Fitting a helical minibinder to a LytTr domain

The site on the LytTr DNA-binding domain protein from Clostridia posed a mixed chemical problem. Its leucine, valine and isoleucine side chains lay among charged residues and exposed backbone, so a binder had to cover a nonpolar surface without stranding polar groups away from water. Every structure and every effect on binding described here came from computation rather than experiment.

The target sequence was: MNKLKVTLNHIEEEKQENAILNLHKSNQHSDEIISYLEKENFRTENIACTVDGKLHYVPFFEIIFIESSSNIQILHTQNNSYKCSKRLYELEKILPTYFLRISKSSILNLRYVSVYKPAASGLMKAELINGQEVYISRNYVKKLKEVLTGGK

The starting minibinder, 72 residues long, was: SKEEKLKELISKMRELIREMDNEGFSKDKFKEFLSLFEQYRELAEGSSEENEELAARFALMFAVLAAEAENQ

Here is the predicted structure of the unmutated complex.
Amino acid sequence: MNKLKVTLNHIEEEKQENAILNLHKSNQHSDEIISYLEKENFRTENIACTVDGKLHYVPFFEIIFIESSSNIQILHTQNNSYKCSKRLYELEKILPTYFLRISKSSILNLRYVSVYKPAASGLMKAELINGQEVYISRNYVKKLKEVLTGGK
Amino acid sequence: SKEEKLKELISKMRELIREMDNEGFSKDKFKEFLSLFEQYRELAEGSSEENEELAARFALMFAVLAAEAENQ
């Protein structure tokens, strides 16, 4: 019984890139690998999620914000929402720093913010490029300040 | 160099945030922070991903300070 041999070749930029899978059989898992390659998901960091029982990879740059509701983490993109099994604290560890935990239940991609405005009671409101609005809690603004000043 | 200037700007912005946190809000220090942040944002654009990510965090901090300035 042999393991699949995998080789990475670096080729000249003028040559066309390709990938070939030589398998005795295909199944749901090999079809997922083919889809991953066809969608170019190997070129950028992403989060594996499920949609209707099927594996889907969501690139970091597509994620607008993430919320936790009823023990389910939901990744919001422009056109879709994806369920994720990772807890918010786990996501904080893997996401780049332009993602910020803004409340007990939410993580925001700061690159999607169009404008920040003060809100009632000293909260900060972030108006997003997609027209949505989210609120940043006072406690999480304080945490950001601590991180930026090198506090522990 | 570009990296040395970015580090200098970051250090100065951090110091201003610390000073205002410890000593209270200051419009003069806020204006200085704004000037440094504008320089940082311009210089960080197109540099490393790490610098651009940090710029996004400073942008939120700028918005927090600007809101505080309006309440003074």

In the starting model, the binder's third helix laid Leu60, Met61 and Val64 across a patch formed by target Tyr116, Ile136, Val141, Leu144 and Leu148. Its first helix met target Lys145, Leu148 and Thr149. Each trial altered the best design so far, called the parent, and was judged against it.

In trial 1, the prediction was that binding would weaken greatly if the binder received glutamine in place of Arg14 and tyrosine in place of Arg57. Both arginines had donated hydrogen bonds to target backbone, Arg14 from the first helix to Leu148 and Arg57 from the third to Thr97 and Phe99. The replacements may have lacked the reach or geometry to do so, but the variant could not be placed reliably on the target, and neither substitution could be blamed alone.

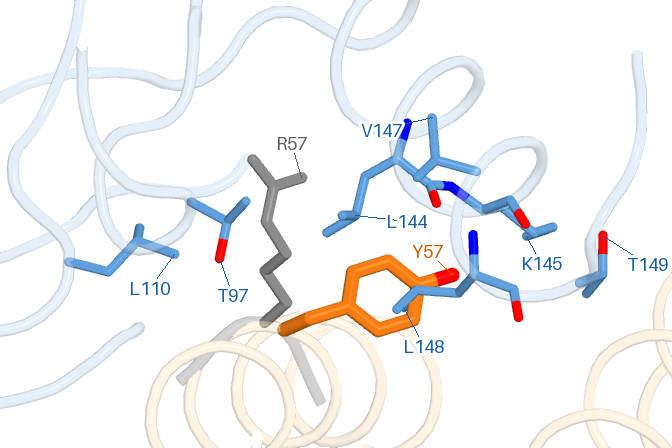
Tyrosine (orange) in place of binder Arg57 (gray), overlaid on the parent's pose, with target residues in blue, including Thr97, Leu144 and Leu148. Only one of the repeated predictions is pictured each time, with dashes for its possible hydrogen bonds; the text follows the consensus of the predictions, so the two can differ.

With phenylalanine in place of Val64 and tryptophan in place of Glu70, in trial 2, the modelled association seemed to deteriorate. Binder Val64 had rested on target Val141, and the ring reached Met124 and Ile136 as well, while position 70 made no lasting contact. However, binder Arg57 lost its bond to Phe99 and traded Leu144 for Val147 and Leu148. The added bulk may have shifted the third helix, offsetting the local gain.

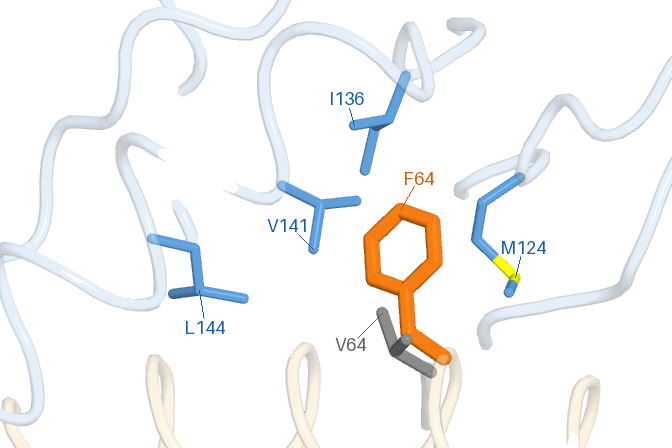
Phenylalanine in place of binder Val64, with target Met124, Ile136, Val141 and Leu144.

Glycine in place of Ala59 and arginine in place of Glu70, in trial 3, probably impaired binding severely, according to the calculation. Binder Ala59 had only grazed target Tyr116, and Glu70 had no regular partner, so the old contacts did not explain why no dependable complex emerged. Glycine's flexibility may have destabilized the third helix.

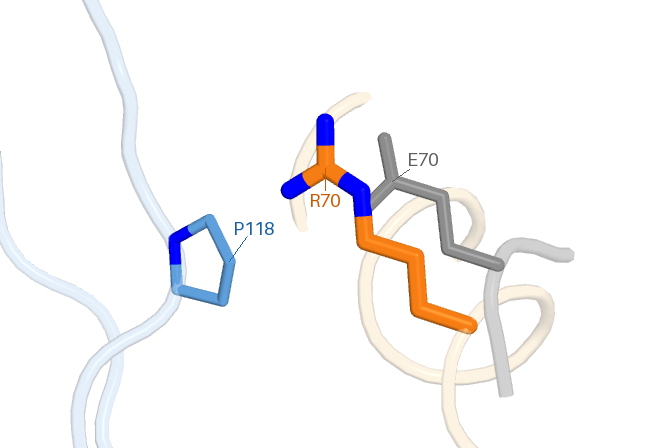
Arginine in place of binder Glu70, with target Pro118.

Trial 4 predicted much weaker binding if phenylalanine alone was introduced in place of Leu60. This binder leucine had sat at the heart of the interface, among target Tyr116, Ile136 and Leu144. The variant had no well-defined bound position, suggesting that a rigid ring, although also nonpolar, did not fit the space that leucine filled.

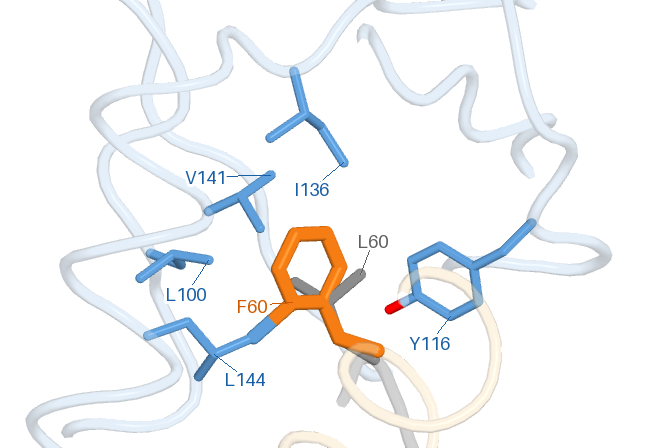
Phenylalanine in place of binder Leu60, with target residues including Tyr116, Ile136 and Leu144.

With arginine in place of Ala59, in trial 5, the computed association seemed to improve. Where alanine had scarcely reached target Tyr116, arginine lay against it and formed hydrogen bonds to the backbone of Val113 and Ser114. A long side chain tipped with hydrogen-bond donors plausibly suited an aromatic ring with backbone carbonyls nearby. This variant replaced the starting design as the parent.

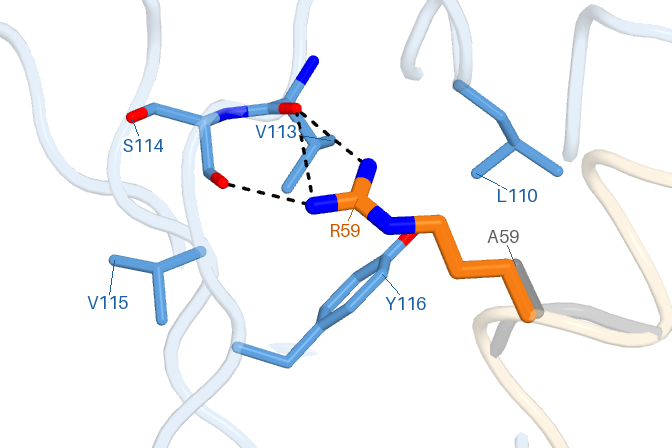
Arginine in place of binder Ala59, with target residues including Val113, Ser114 and Tyr116.

Glutamine in place of Asp21 and tyrosine in place of Met61, in trial 6, were predicted to impair binding greatly. Binder Gln21 touched target Lys145, as aspartate had in the parent. Tyr61 kept methionine's contacts with Lys145 and Leu148 but lost Leu144. The ring may have been unable to settle into the nonpolar patch, though the removal of a negative charge beside Lys145 could also have mattered.

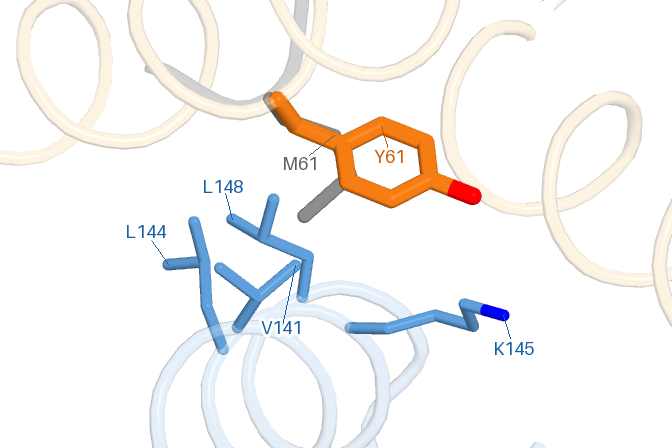
Tyrosine in place of binder Met61, with target Val141, Leu144, Lys145 and Leu148.

In trial 7, binding was expected to weaken sharply if leucine was put in place of Ile17 and isoleucine in place of Phe58. Binder Ile17 had leaned on target Lys145, Leu148 and Thr149 from the first helix, while Phe58 met Leu148 from the third. No trustworthy arrangement of the complex was found. Because both positions stayed hydrophobic, shape was the likelier problem, either against Leu148 or between the binder's own helices.

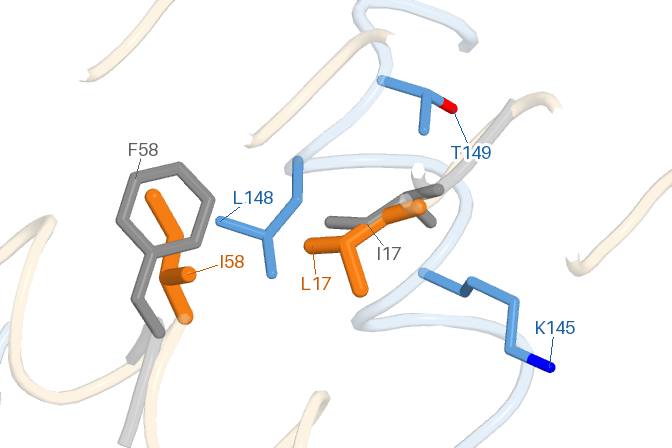
Leucine in place of binder Ile17 and isoleucine in place of Phe58, overlaid on the parent's pose, with target Lys145, Leu148 and Thr149.

With lysine in place of Arg57 and isoleucine in place of Met61, in trial 8, the modelled association appeared to strengthen. Binder Lys57 kept the backbone bond to target Thr97 and the contact with Leu144, gave up the bond to Phe99, and reached Leu148. Ile61 covered Leu144, Lys145 and Leu148 as methionine had, and binder Glu49 gained a salt bridge to target Arg111. That bridge or the less flexible isoleucine may have helped, but the contributions could not be separated. Both substitutions joined Arg59 in the parent.

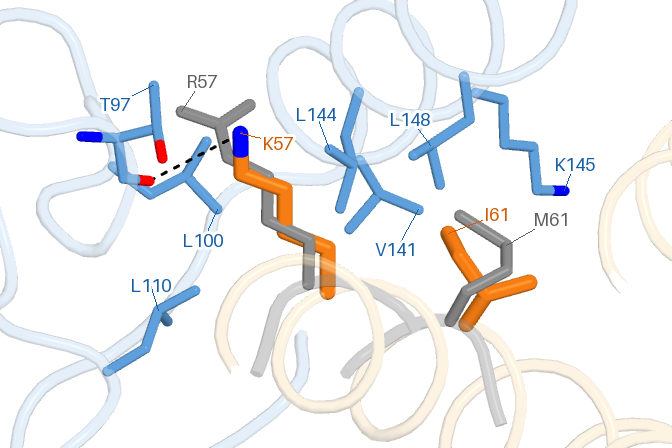
Lysine in place of binder Arg57 and isoleucine in place of Met61, with target residues including Thr97, Leu144 and Leu148.

Lysine in place of Arg18 and alanine in place of Asp21, in trial 9, probably impaired binding heavily, as judged by the model. Binder Lys18 still touched target Thr149 but lacked arginine's hydrogen bond to its backbone. Ala21 lost the salt bridge that aspartate made with Lys145 in this parent. Together, these losses likely loosened the first helix's hold.

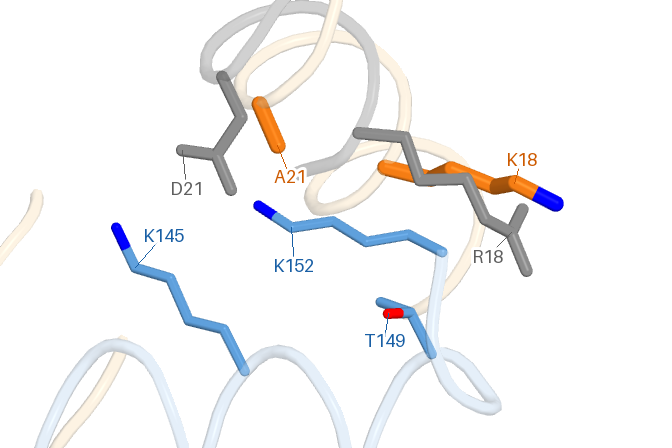
Lysine in place of binder Arg18 and alanine in place of Asp21, with target Lys145, Thr149 and Lys152.

Trial 10 predicted that binding would improve if asparagine was introduced in place of Glu53 and leucine in place of Ala56. On the binder's third helix, Asn53 preserved the hydrogen bond to target Thr97 and the contact with Tyr98, and added a bond to Arg111. Leu56 extended alanine's contact with Leu110 to Arg111, while binder Lys57 slipped off Leu148. Closer engagement of Arg111, which offers both a polar tip and a nonpolar stem, may have explained the gain. The pair was carried forward.

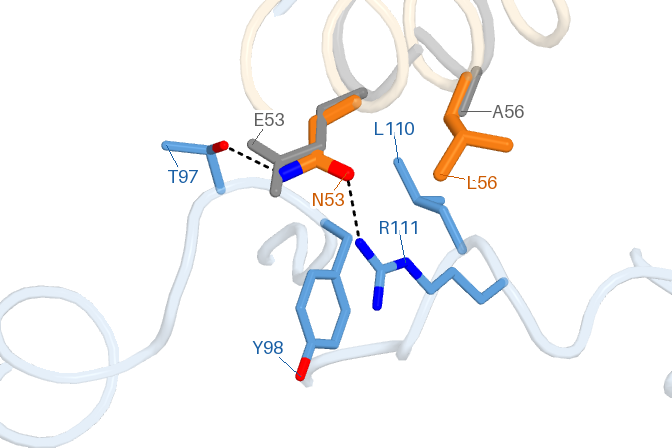
Asparagine in place of binder Glu53 and leucine in place of Ala56, with target Thr97, Tyr98, Leu110 and Arg111.

Phenylalanine in place of Leu65, in trial 11, made essentially no difference to predicted binding. The binder's leucine had made no persistent contact, and the ring merely brushed target Lys145, apparently too lightly to matter. The parent was retained.

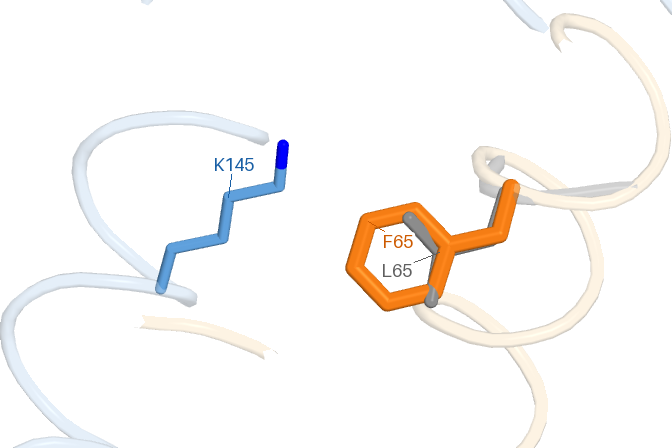
Phenylalanine in place of binder Leu65, with target Lys145.

With alanine in place of Ser11 and aspartate in place of Lys29, in trial 12, the computed association seemed to hold. These positions, on the binder's first and second helices respectively, stayed clear of the target. Binder Lys57 regained target Leu148 without evident benefit, and neither substitution was kept.

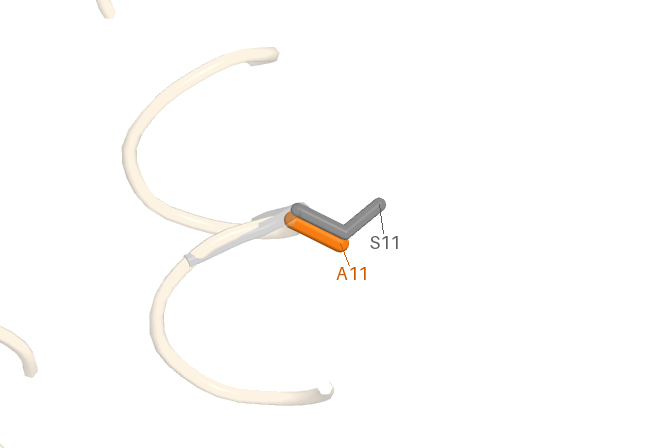
Alanine in place of binder Ser11, with no target residue close enough to draw.

In trial 13, binding was predicted to weaken if histidine stood in place of Arg18 and tyrosine in place of Leu56. Binder His18 hardly reached target Thr149 and lost the backbone hydrogen bond, whereas Tyr56 still met Leu110 and Arg111. The same bond had vanished in trial 9, which suggested that it mattered, although Arg18 was never changed alone.

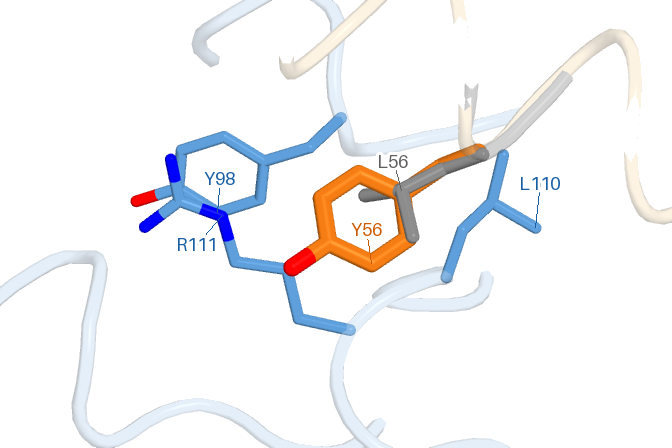
Tyrosine in place of binder Leu56, with target Tyr98, Leu110 and Arg111.

Tyrosine in place of Phe62, in trial 14, probably left binding about the same, by the calculation. Although on the binder's third helix, neither ring engaged the target, so the added hydroxyl had no partner there. Binder Lys57 again picked up target Leu148, and the parent stood.

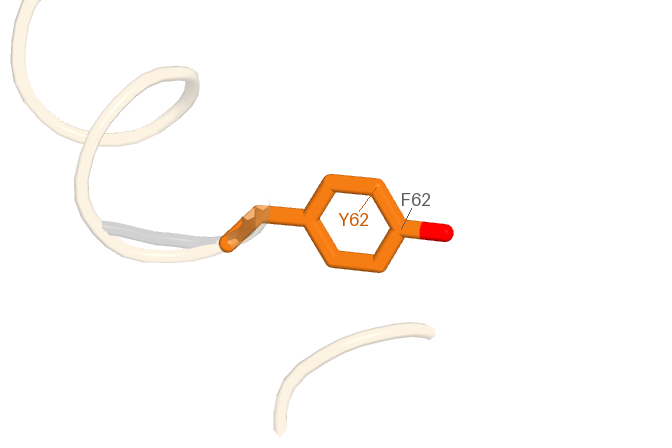
Tyrosine in place of binder Phe62, with no target residue near enough to show.

Trial 15 predicted little change in binding if aspartate alone was introduced in place of Lys29. As in trial 12, this binder position lay outside the interface, presumably why reversing its charge was tolerated. The substitution was not adopted.

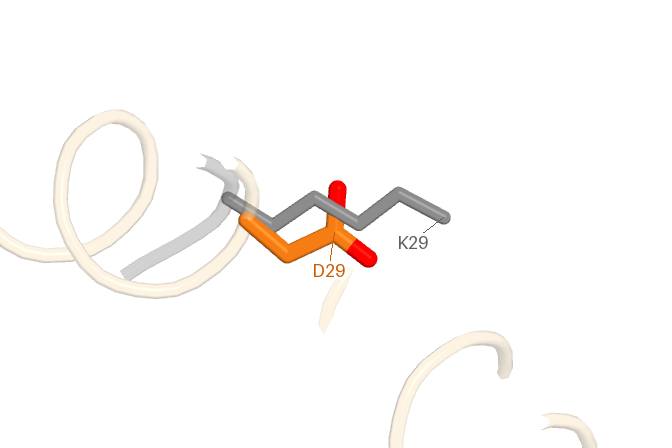
Aspartate in place of binder Lys29, with no target residue within drawing range.

With alanine in place of Asn71, in trial 16, the modelled association seemed to hold steady. Neither residue engaged the target from this end of the binder's third helix. Binder Lys57 showed a backbone bond to target Thr97 that the parent's model lacked, but it brought no clear advantage, and the parent remained.

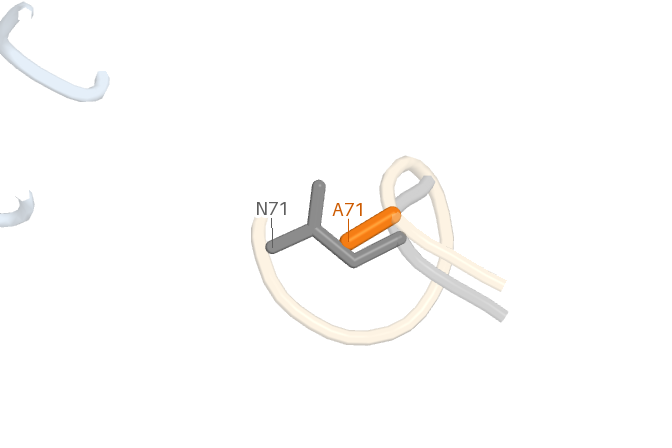
Alanine in place of binder Asn71, with no target residue close enough to appear.

The best design was that of trial 10, which was predicted to bind far better than the start, in a confidently modelled complex. It carried Asn53, Leu56, Lys57, Arg59 and Ile61, all on the third helix.

Its sequence was: SKEEKLKELISKMRELIREMDNEGFSKDKFKEFLSLFEQYRELAEGSSEENENLALKFRLIFAVLAAEAENQ

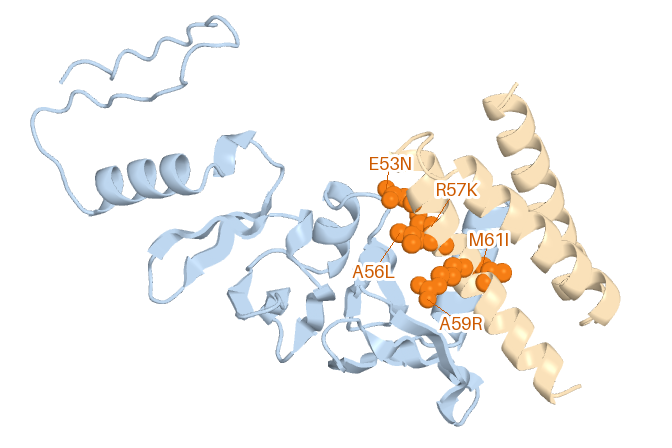
The final complex, with the target in pale blue, the binder in pale orange and side chains that differ from the start as orange spheres.

Overall, the predictions favored an aliphatic centre, with binder Leu60, Ile61 and Val64 against the patch around target Ile136, Val141 and Leu144, flanked by binder Ile17 and Phe58. Around it they favored well-placed polar groups. The clearest case was binder Arg59, which reached the backbone of target Val113 and Ser114. Paired substitutions also supported binder Arg18 for the backbone of Thr149, Asp21 opposite Lys145, and Asn53 with Leu56 beside Arg111. Binder Arg14 kept its bond to Leu148 and Glu49 paired with Arg111, while Lys57, favored together with Ile61, rested on Leu144 as its other contacts came and went.

The predictions argued against phenylalanine at binder position 60 and, less directly, against aromatic rings at 56, 61 and 64, glycine within the third helix, reshaping positions 17 and 58, and removing the first helix's polar contacts. Changes confined to positions outside the interface offered no predicted gain.